User: The target is an acyl-CoA thioesterase from an Ignavibacteriota bacterium, and the binder is a nanobody, numbered sequentially from its first residue.
Target sequence: MYSVEYKVMFSDTDPGGIMFFANYFKIAHFAYEQFFASFNLKKNYFQNDEFVIPIINSNGDFKAPVKFGDTIICGVFVEKIGTTSFTLNYELLVNDRIAAEIKTTHVFVKKSDFKKAELPEDLKECLKQHSI
Starting binder sequence: QVQLQESGGGLVQAGGSLRLSCAASGTTIDVYRFGWYRQAPGKEREFVATITGSGYKRYADSVKGRFTISRDNAKNTVYLQMNSLKPEDTAVYYCAVITFKPNSNSPEAAYWGQGTQVTVSS

Backbone model:
Amino acid sequence: MYSVEYKVMFSDTDPGGIMFFANYFKIAHFAYEQFFASFNLKKNYFQNDEFVIPIINSNGDFKAPVKFGDTIICGVFVEKIGTTSFTLNYELLVNDRIAAEIKTTHVFVKKSDFKKAELPEDLKECLKQHSI
Amino acid sequence: QVQLQESGGGLVQAGGSLRLSCAASGTTIDVYRFGWYRQAPGKEREFVATITGSGYKRYADSVKGRFTISRDNAKNTVYLQMNSLKPEDTAVYYCAVITFKPNSNSPEAAYWGQGTQVTVSS
Repeated sequence: MYSVEYKVMFSDTDPGGIMFFANYFKIAHFAYEQFFASFNLKKNYFQNDEFVIPIINSNGDFKAPVKFGDTIICGVFVEKIGTTSFTLNYELLVNDRIAAEIKTTHVFVKKSDFKKAELPEDLKECLKQHSI
Repeated sequence: QVQLQESGGGLVQAGGSLRLSCAASGTTIDVYRFGWYRQAPGKEREFVATITGSGYKRYADSVKGRFTISRDNAKNTVYLQMNSLKPEDTAVYYCAVITFKPNSNSPEAAYWGQGTQVTVSS
């Protein structure tokens, strides 16, 4: 399972002094970007003229408050690999406790016709190595 | 502060079954990722199974299909059901709370139990 560290900023919190719920998704997306970078693929699937990988669904389960100055360990793993899609799961830990669980579903799409496309084999192989 | 105590180990004949229990105290278990590890004499401690906060399960290849990890949040207990036991499964079994170091693919235990001996005779 791939993981990253994120130190909670003052700007991540709400007036009550705890993490504003939307910032859990931003932190998960940060982990997603680092996760893909760790594959060291020659093709950059985030910046190219041929494909885009939109998120079509997300879910959050918020189990404990997170405060300014906390350090999050965000684990990323692949829950599901479809023909044209994949689902990532994120466990956000503070002091070894799960503070939040995030899920995102991603679809591989050609820019030329805006239709779903099969996951490239190089990407699929990397995703399989990080499956549950 | 989490404290873990394993039980249910013992001597069993090859092909037999055992159920290990890991009782947690000091908190509720639903907010932790748990794992089972084992250590045979003269060997390094090795991964056996893990259960995520969401209930997803992963197993070492050597035990896949024979062992099942589960949890009972009401009893604050994690279980390892071990079926079709082999002499190679002989080890001290440890329950652990699992975390990861930043930028690492390797799991790391934050808290360990004391261990329970499992001996599988032929």

Every structure here is modelled, and every effect on binding comes from a computed judgement of the interface, not from an experiment. Trial 1 joins D30S in CDR1 to P107F in CDR3. In the starting design, the first incumbent, D30 only grazes target K63, and P107 has no lasting contact with the target. I'm curious whether D30S + P107F leaves the target bound more firmly than the incumbent does.

Expert: No, less firmly, by prediction. The model no longer settles on a reliable placement for the pair, so there are no new contacts to read. One possible reason is that S30 gives up a negative charge near the positive K63, but the two changes came together and neither can be blamed alone. The starting design remains the incumbent.

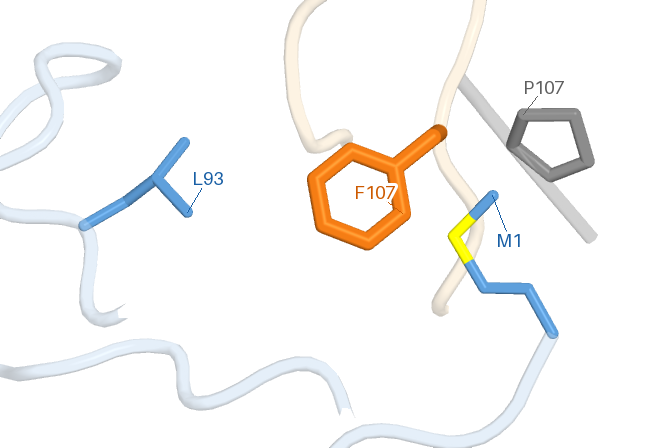
Close-up of P107F, with the old side chain in gray, the new one in orange and target residues M1 and L93 in blue. In every panel, a dashed line is a polar contact in that particular model; the description keeps to bonds found in a majority of the models.

User: Trial 2 is V31D + R58Y. V31, in CDR1, lies against target R97 and shares a backbone-to-backbone H-bond with target I98. R58, in CDR2, has no steady contact. Would this variant outcompete the incumbent for the target?

Expert: Yes, plausibly it would, according to the predictions. D31 keeps V31's contacts and adds a salt bridge to R97, while Y58 settles against target F77, S131 and I132. The likely reason is that an acid suits a basic partner and an aromatic ring suits a partly greasy patch, though the trial can't divide the credit. Both changes are carried forward.

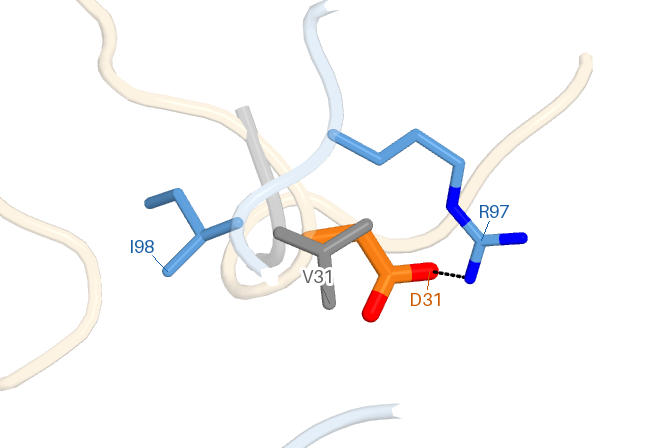
Close-up of V31D, with target residues R97 and I98.

User: Trial 3 is G53E, a single change in CDR2. The backbone of G53 makes H-bonds to target K63, E91 and E101. How does the G53E variant fare against the target compared with the incumbent?

Expert: It is expected to fare far worse. The modelled complex loses its dependable placement, so E53 has no contacts worth quoting. Two of G53's three partners are acidic, and a third negative charge, on a much larger residue, is probably unwelcome between them. The incumbent stays as it was.

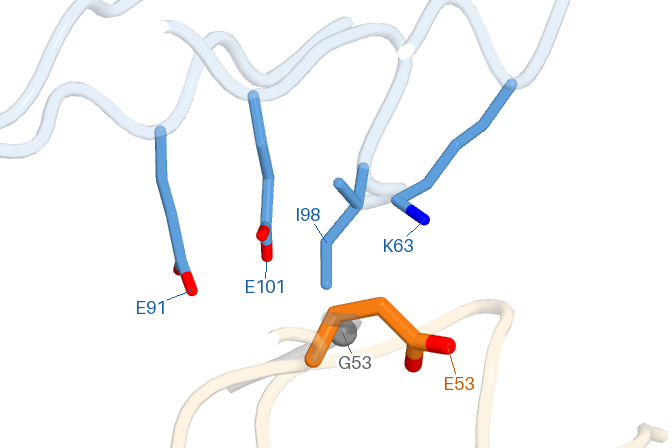
Close-up of G53E, with target residues K63, E91, I98 and E101.

User: Trial 4 is N103G in CDR3, where N103 makes only slight contact with target S3. Would this change hurt the binder's grip on the target?

Expert: No, the prediction is that it would improve it. G103 still meets S3 only lightly, but its neighbor P102 now also rests against target V4. Since glycine has no side chain, a plausible reading is that the loop can sit closer here. N103G was the only change, so the gain belongs to it, and it joins the incumbent.

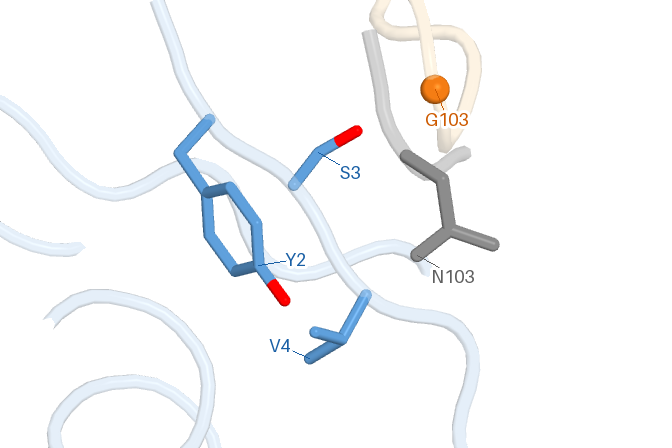
Close-up of N103G, with target residues Y2, S3 and V4.

User: Trial 5 makes four changes: Y56L in CDR2, and K101V, N105S and P107F in CDR3. Y56 H-bonds to target E79 and K103 and lies against E79. K101 reaches target S3 through a backbone H-bond, N105 pairs backbone to backbone with target M1, and P107 touches M1. Does Y56L + K101V + N105S + P107F leave the target bound more firmly than the incumbent does?

Expert: Yes, more firmly, as far as the model can tell. L56 gives up the H-bonds but covers E79 and target N89. V101 keeps the backbone H-bond to S3, and the side chain of S105 now H-bonds to the backbone of M1. F107 spreads over M1, F77 and I132 of the target, and that extra nonpolar contact may help. P107F also appeared in trial 1, on the losing side, so its value seems to depend on its company. All four changes go forward, with the credit undivided.

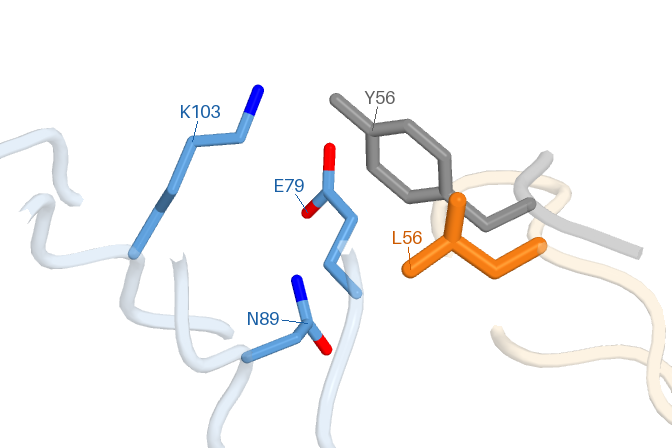
Close-up of Y56L, with target residues E79, N89 and K103.

User: Trial 6 is S106D + Y111I, both in CDR3. S106 lightly touches target M1, and Y111 lightly touches target D96. Would this variant outcompete the incumbent?

Expert: Plausibly not; the two look evenly matched in the predictions. D106 still brushes M1, and I111 loses its light touch on D96. Both residues sit at the margin of the contact, which may be why little changes. Binder residues F47, Y58 and F107 each lose a contact as well, and the contacts don't explain why that costs nothing. Neither change is kept.

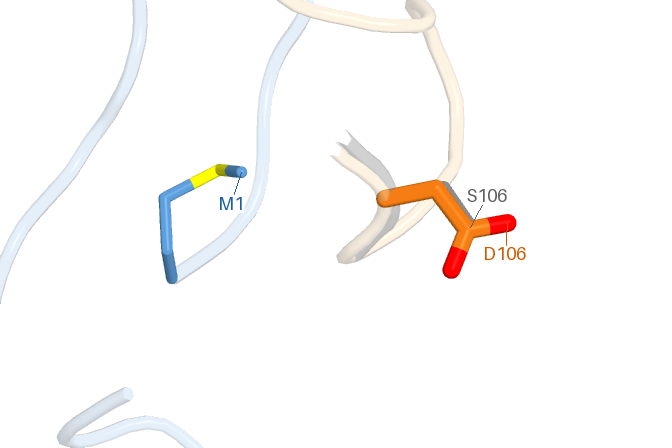
Close-up of S106D, with target residue M1.

User: Trial 7 is D31F in CDR1 with Y59H in CDR2. D31 lies against target R97, forms a salt bridge with it and keeps the backbone pairing with I98. Y59 just reaches target I132. How does the variant fare compared with the incumbent?

Expert: It fares far worse by prediction. F31 lies against K63 and R97 and keeps the backbone H-bond to I98, but the salt bridge is gone, and H59 has no steady contact. An uncharged ring can't replace an acid's attraction to arginine, which probably matters here, although Y59H may share the blame. The incumbent is unchanged.

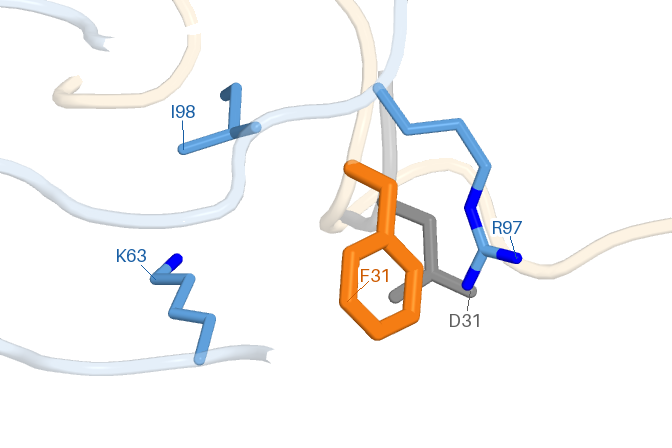
Close-up of D31F, with target residues K63, R97 and I98.

User: Trial 8 is S105L alone, in CDR3. The side chain of S105 H-bonds to the backbone of target M1 and rests against that residue. Would S105L hurt the binder's grip on the target?

Expert: Yes, it is predicted to weaken binding. L105 pairs with M1 through its backbone instead, and the backbone H-bonds from V101 and G103 to target S3 disappear. Leucine is larger than serine and has no polar group to offer, so it is likely a poor substitute at this spot. S105 stays in the incumbent.

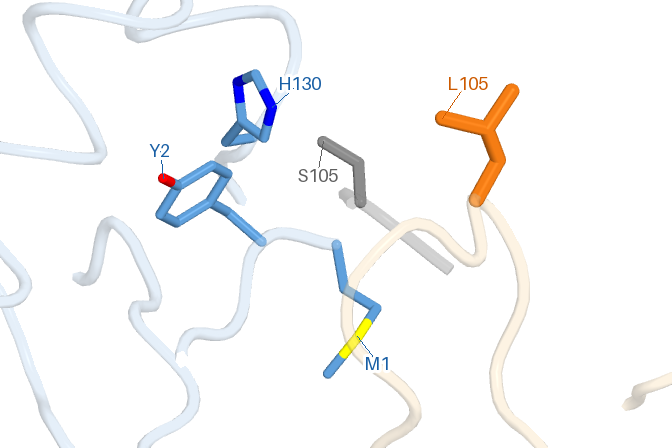
Close-up of S105L, with target residues M1, Y2 and H130.

User: Trial 9 returns to CDR1 with D31E alone. D31 still has its salt bridge and close contact with target R97, plus the backbone pairing with I98. Does D31E leave the target bound more firmly than the incumbent does?

Expert: No, just as firmly, on the model's estimate. E31 keeps both the salt bridge and the backbone H-bond, and loses only some close contact with R97. That suggests the negative charge matters more here than the exact length of the side chain. With no gain predicted, D31 is retained.

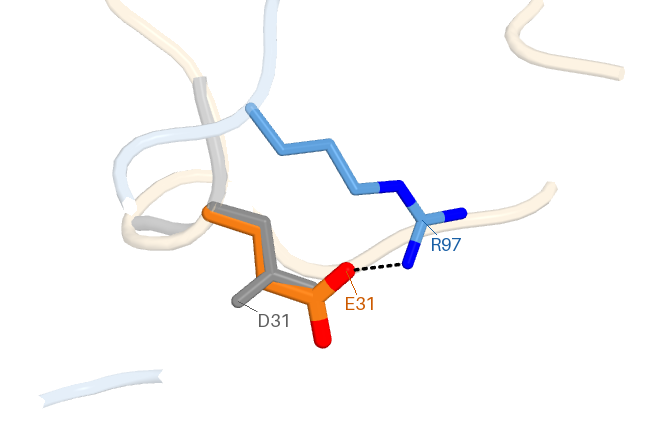
Close-up of D31E, with target residue R97.

User: Trial 10 is Y32H in CDR1 with S104N in CDR3. Y32 lies against target D96 and R97, and S104 pairs backbone to backbone with target S3. Would the Y32H + S104N variant outcompete the incumbent?

Expert: No, plausibly it would lose, and by a large margin in the predictions. No trustworthy placement emerges, so the new residues can't be assigned contacts. Histidine is smaller than tyrosine and may cover D96 and R97 less well, but S104N changed at the same time and the trial can't separate them. Neither goes forward.

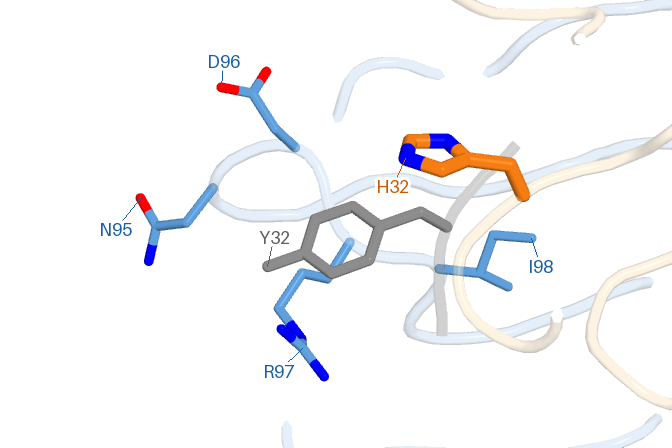
Close-up of Y32H, with target residues N95, D96, R97 and I98.

User: Trial 11 is T52S in CDR2 with S106R in CDR3. T52 sits against target E91, while S106 has only a light touch on target M1. How does this variant fare compared with the incumbent?

Expert: It fares better, according to the predictions. Yet S52 makes only slight contact with E91 and E101, and R106 meets M1 as lightly as S106 did. L56 gains target I132, while F47 and Y58 lose contacts. On balance, the contacts don't account for the improvement, and the two changes can't be told apart. Both enter the incumbent.

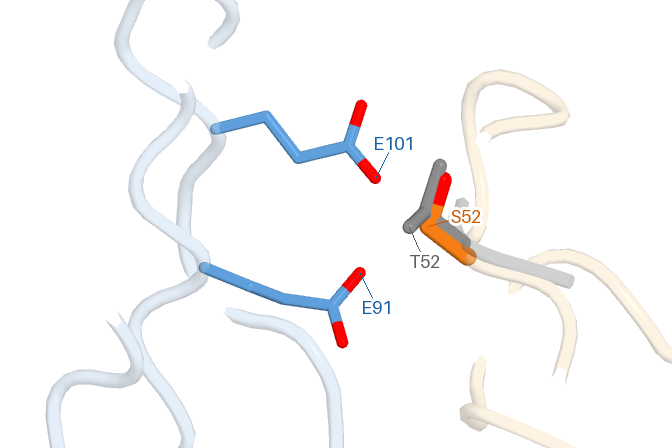
Close-up of T52S, with target residues E91 and E101.

User: Trial 12 is T99F + G103L in CDR3. T99 lightly touches target I73, L93 and D96, and G103 pairs backbone to backbone with target S3. Would this variant hurt the binder's grip?

Expert: Yes, it is expected to weaken binding severely. The model finds no placement it can trust. Both replacements are much bulkier than the residues they displace, so a shortage of room is a fair guess, with the blame shared between them. The incumbent keeps T99 and G103.

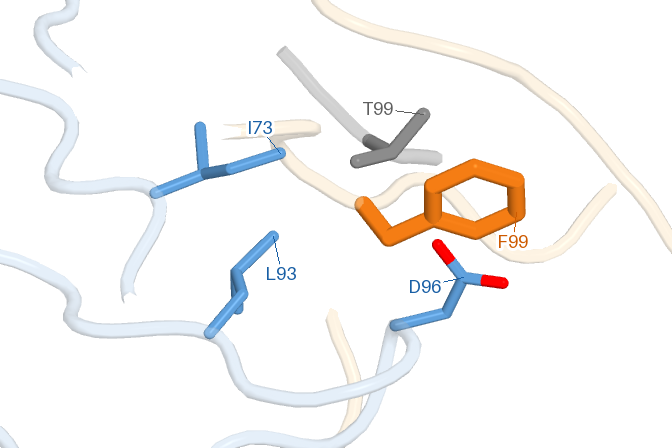
Close-up of T99F, laid onto the earlier design's pose, with target residues I73, L93 and D96.

User: Trial 13 is L56F + F100P + S105Y + F107H. L56, in CDR2, covers target F77, E79, N89 and I132. The rest are in CDR3: F100 meets M1, S3, I73, C74, G75, F77, E91 and L93 of the target, S105 H-bonds to the backbone of M1, and F107 touches M1 and F77. Does this variant leave the target bound more firmly than the incumbent does?

Expert: No, far less firmly, by prediction. Y105 does find new partners, touching target M1, Y2, F35, S38 and H130 and H-bonding to S38 and H130. Against that, F56 keeps only F77 and E79, P100 keeps only M1, S3 and I73, and H107 has no steady contact. The lost nonpolar cover probably outweighs what Y105 gains, but four changes together can't be ranked. None is kept.

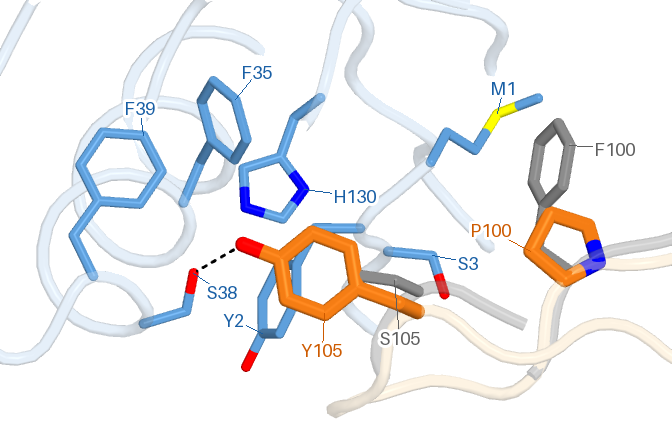
Close-up of F100P and S105Y, with target residues M1, Y2, S3, F35, S38, F39 and H130.

User: Trial 14 is L56E + K57L in CDR2 with S104I + Y111D in CDR3. L56 covers target F77, E79, N89 and I132, K57 grazes I132, S104 pairs backbone to backbone with S3, and Y111 grazes D96. Would this variant outcompete the incumbent?

Expert: No, plausibly it would lose heavily, if the predictions hold. The complex has no reliable modelled placement. E56 would bring a negative charge toward E79, and D111 would do the same toward D96, so repulsion is a likely contributor. The trial doesn't show how much each change matters, and the incumbent stands.

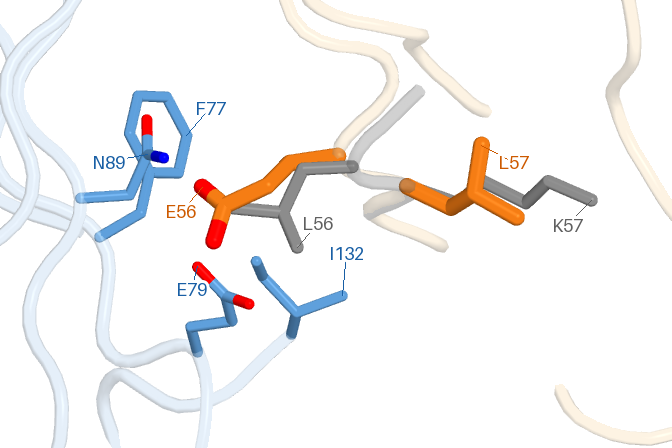
Close-up of L56E and K57L, laid onto the earlier design's pose, with target residues F77, E79, N89 and I132.

User: Trial 15 is F100I + S105T in CDR3. F100 still has its eight target neighbors, from M1 and S3 to E91 and L93, and S105 still H-bonds to the backbone of M1. How does the variant fare compared with the incumbent?

Expert: It fares far worse in the predictions. I100 touches only M1, I73, F77 and L93, and T105 pairs with M1 through its backbone. Isoleucine is nonpolar but smaller than phenylalanine, so it probably fills this site incompletely. S105T may also contribute. Neither change is adopted.

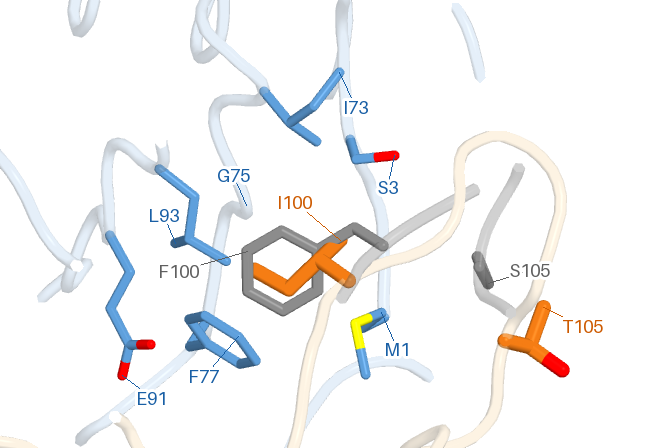
Close-up of F100I and S105T, with target residues M1, S3, I73, G75, F77, E91 and L93.

User: Trial 16 is T28R + D30S in CDR1. T28 has no steady contact, and D30 only skims target K63 and I98. Would this variant hurt the binder's grip on the target?

Expert: No, it is predicted to improve it. The contacts don't say why: R28 comes near target R97, a like charge that should not help by itself, S30 only skims I98, and L56 loses I132. D30S was also part of trial 1, which fell short, so its effect may depend on the rest of the design. Both changes join the incumbent.

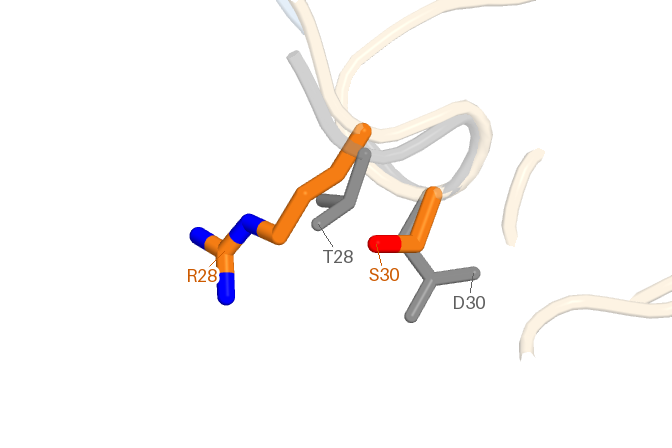
Close-up of T28R and D30S, where no target residue is close enough to be drawn.

User: Trial 17 is G53S in CDR2 with S105N in CDR3. The backbone of G53 H-bonds to target K63, E91 and E101, and the side chain of S105 H-bonds to the backbone of M1. Does G53S + S105N leave the target bound more firmly than the incumbent does?

Expert: No, far less firmly, on the model's reckoning. S53 keeps an H-bond to E101 but loses the backbone H-bonds to K63 and E91. N105 has no steady contact, and P102 no longer rests against V4. Even a small side chain at position 53 may disturb that backbone, though S105N could be equally responsible. The incumbent is kept.

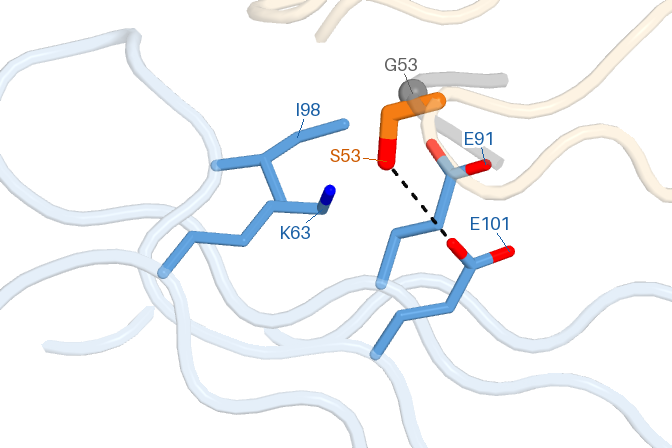
Close-up of G53S, with target residues K63, E91, I98 and E101.

User: Trial 18 is T99A alone, in CDR3. T99 now H-bonds to target D96. Would T99A outcompete the incumbent?

Expert: No, plausibly it would lose, and the predicted loss is large. The model has no dependable placement for the variant. Alanine is small enough but can't make the side-chain H-bond to D96, which is the likeliest reason. T99 stays.

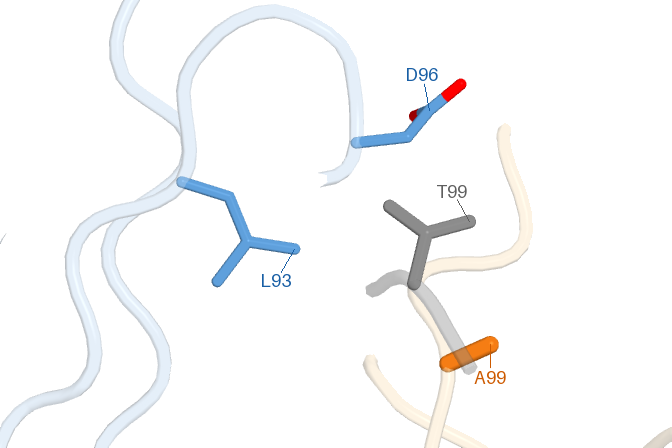
Close-up of T99A, with target residues L93 and D96.

User: That was the last trial. Which design is best, and what does this target want from a binder?

Expert: The best is the design from trial 16, predicted to bind far better than the starting one.
Final binder sequence: QVQLQESGGGLVQAGGSLRLSCAASGTRISDYRFGWYRQAPGKEREFVATISGSGLKYYADSVKGRFTISRDNAKNTVYLQMNSLKPEDTAVYYCAVITFVPGSSRFEAAYWGQGTQVTVSS

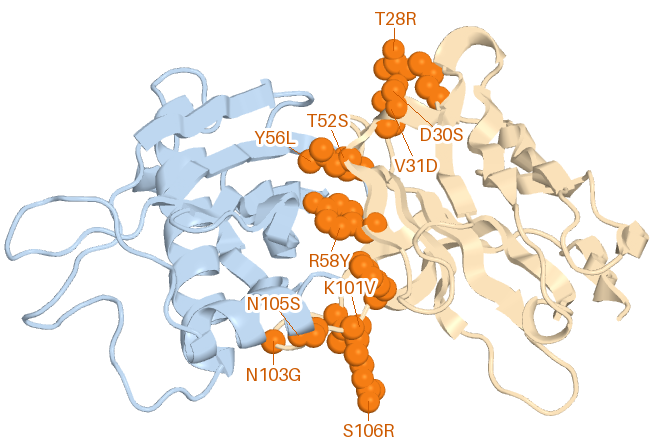
The whole final complex, with the target in pale blue, the binder in pale orange and the side chains that differ from the start as orange spheres.

The predictions favor an acid at position 31, facing target R97. D31 and E31 do equally well, while F31, tested alongside Y59H, falls far behind. Nearby, Y32 covers D96 and R97, and its one replacement, histidine, failed in company with S104N.

Position 53 favors glycine, whose backbone meets K63, E91 and E101. Glutamate alone is heavily penalized there, and serine fared badly in a pair. Position 99 favors threonine, small and able to H-bond to D96: alanine alone loses badly, and so does phenylalanine alongside G103L.

In the middle of CDR3, F100 covers a broad, mostly nonpolar patch that includes M1, I73, F77 and L93. Proline and isoleucine both cover less of it, in variants that carried other changes too. Glycine at 103 is favored over asparagine by a clean comparison, and leucine there failed in a pair. At 105, serine suits the backbone of M1. Leucine alone is worse, and tyrosine, threonine and asparagine all sat in losing combinations.

Around F77 and I132, nonpolar or aromatic residues look suitable at 56, 58 and 107, with less certainty, because those changes never came alone. The gains that came with changes at 28, 30, 52 and 106 remain unexplained by the contacts.

What to avoid, then, is a side chain at 53, bulk at 103, the loss of the threonine hydroxyl at 99, the loss of the acid at 31, and probably added negative charge near E79, E91, D96 and E101.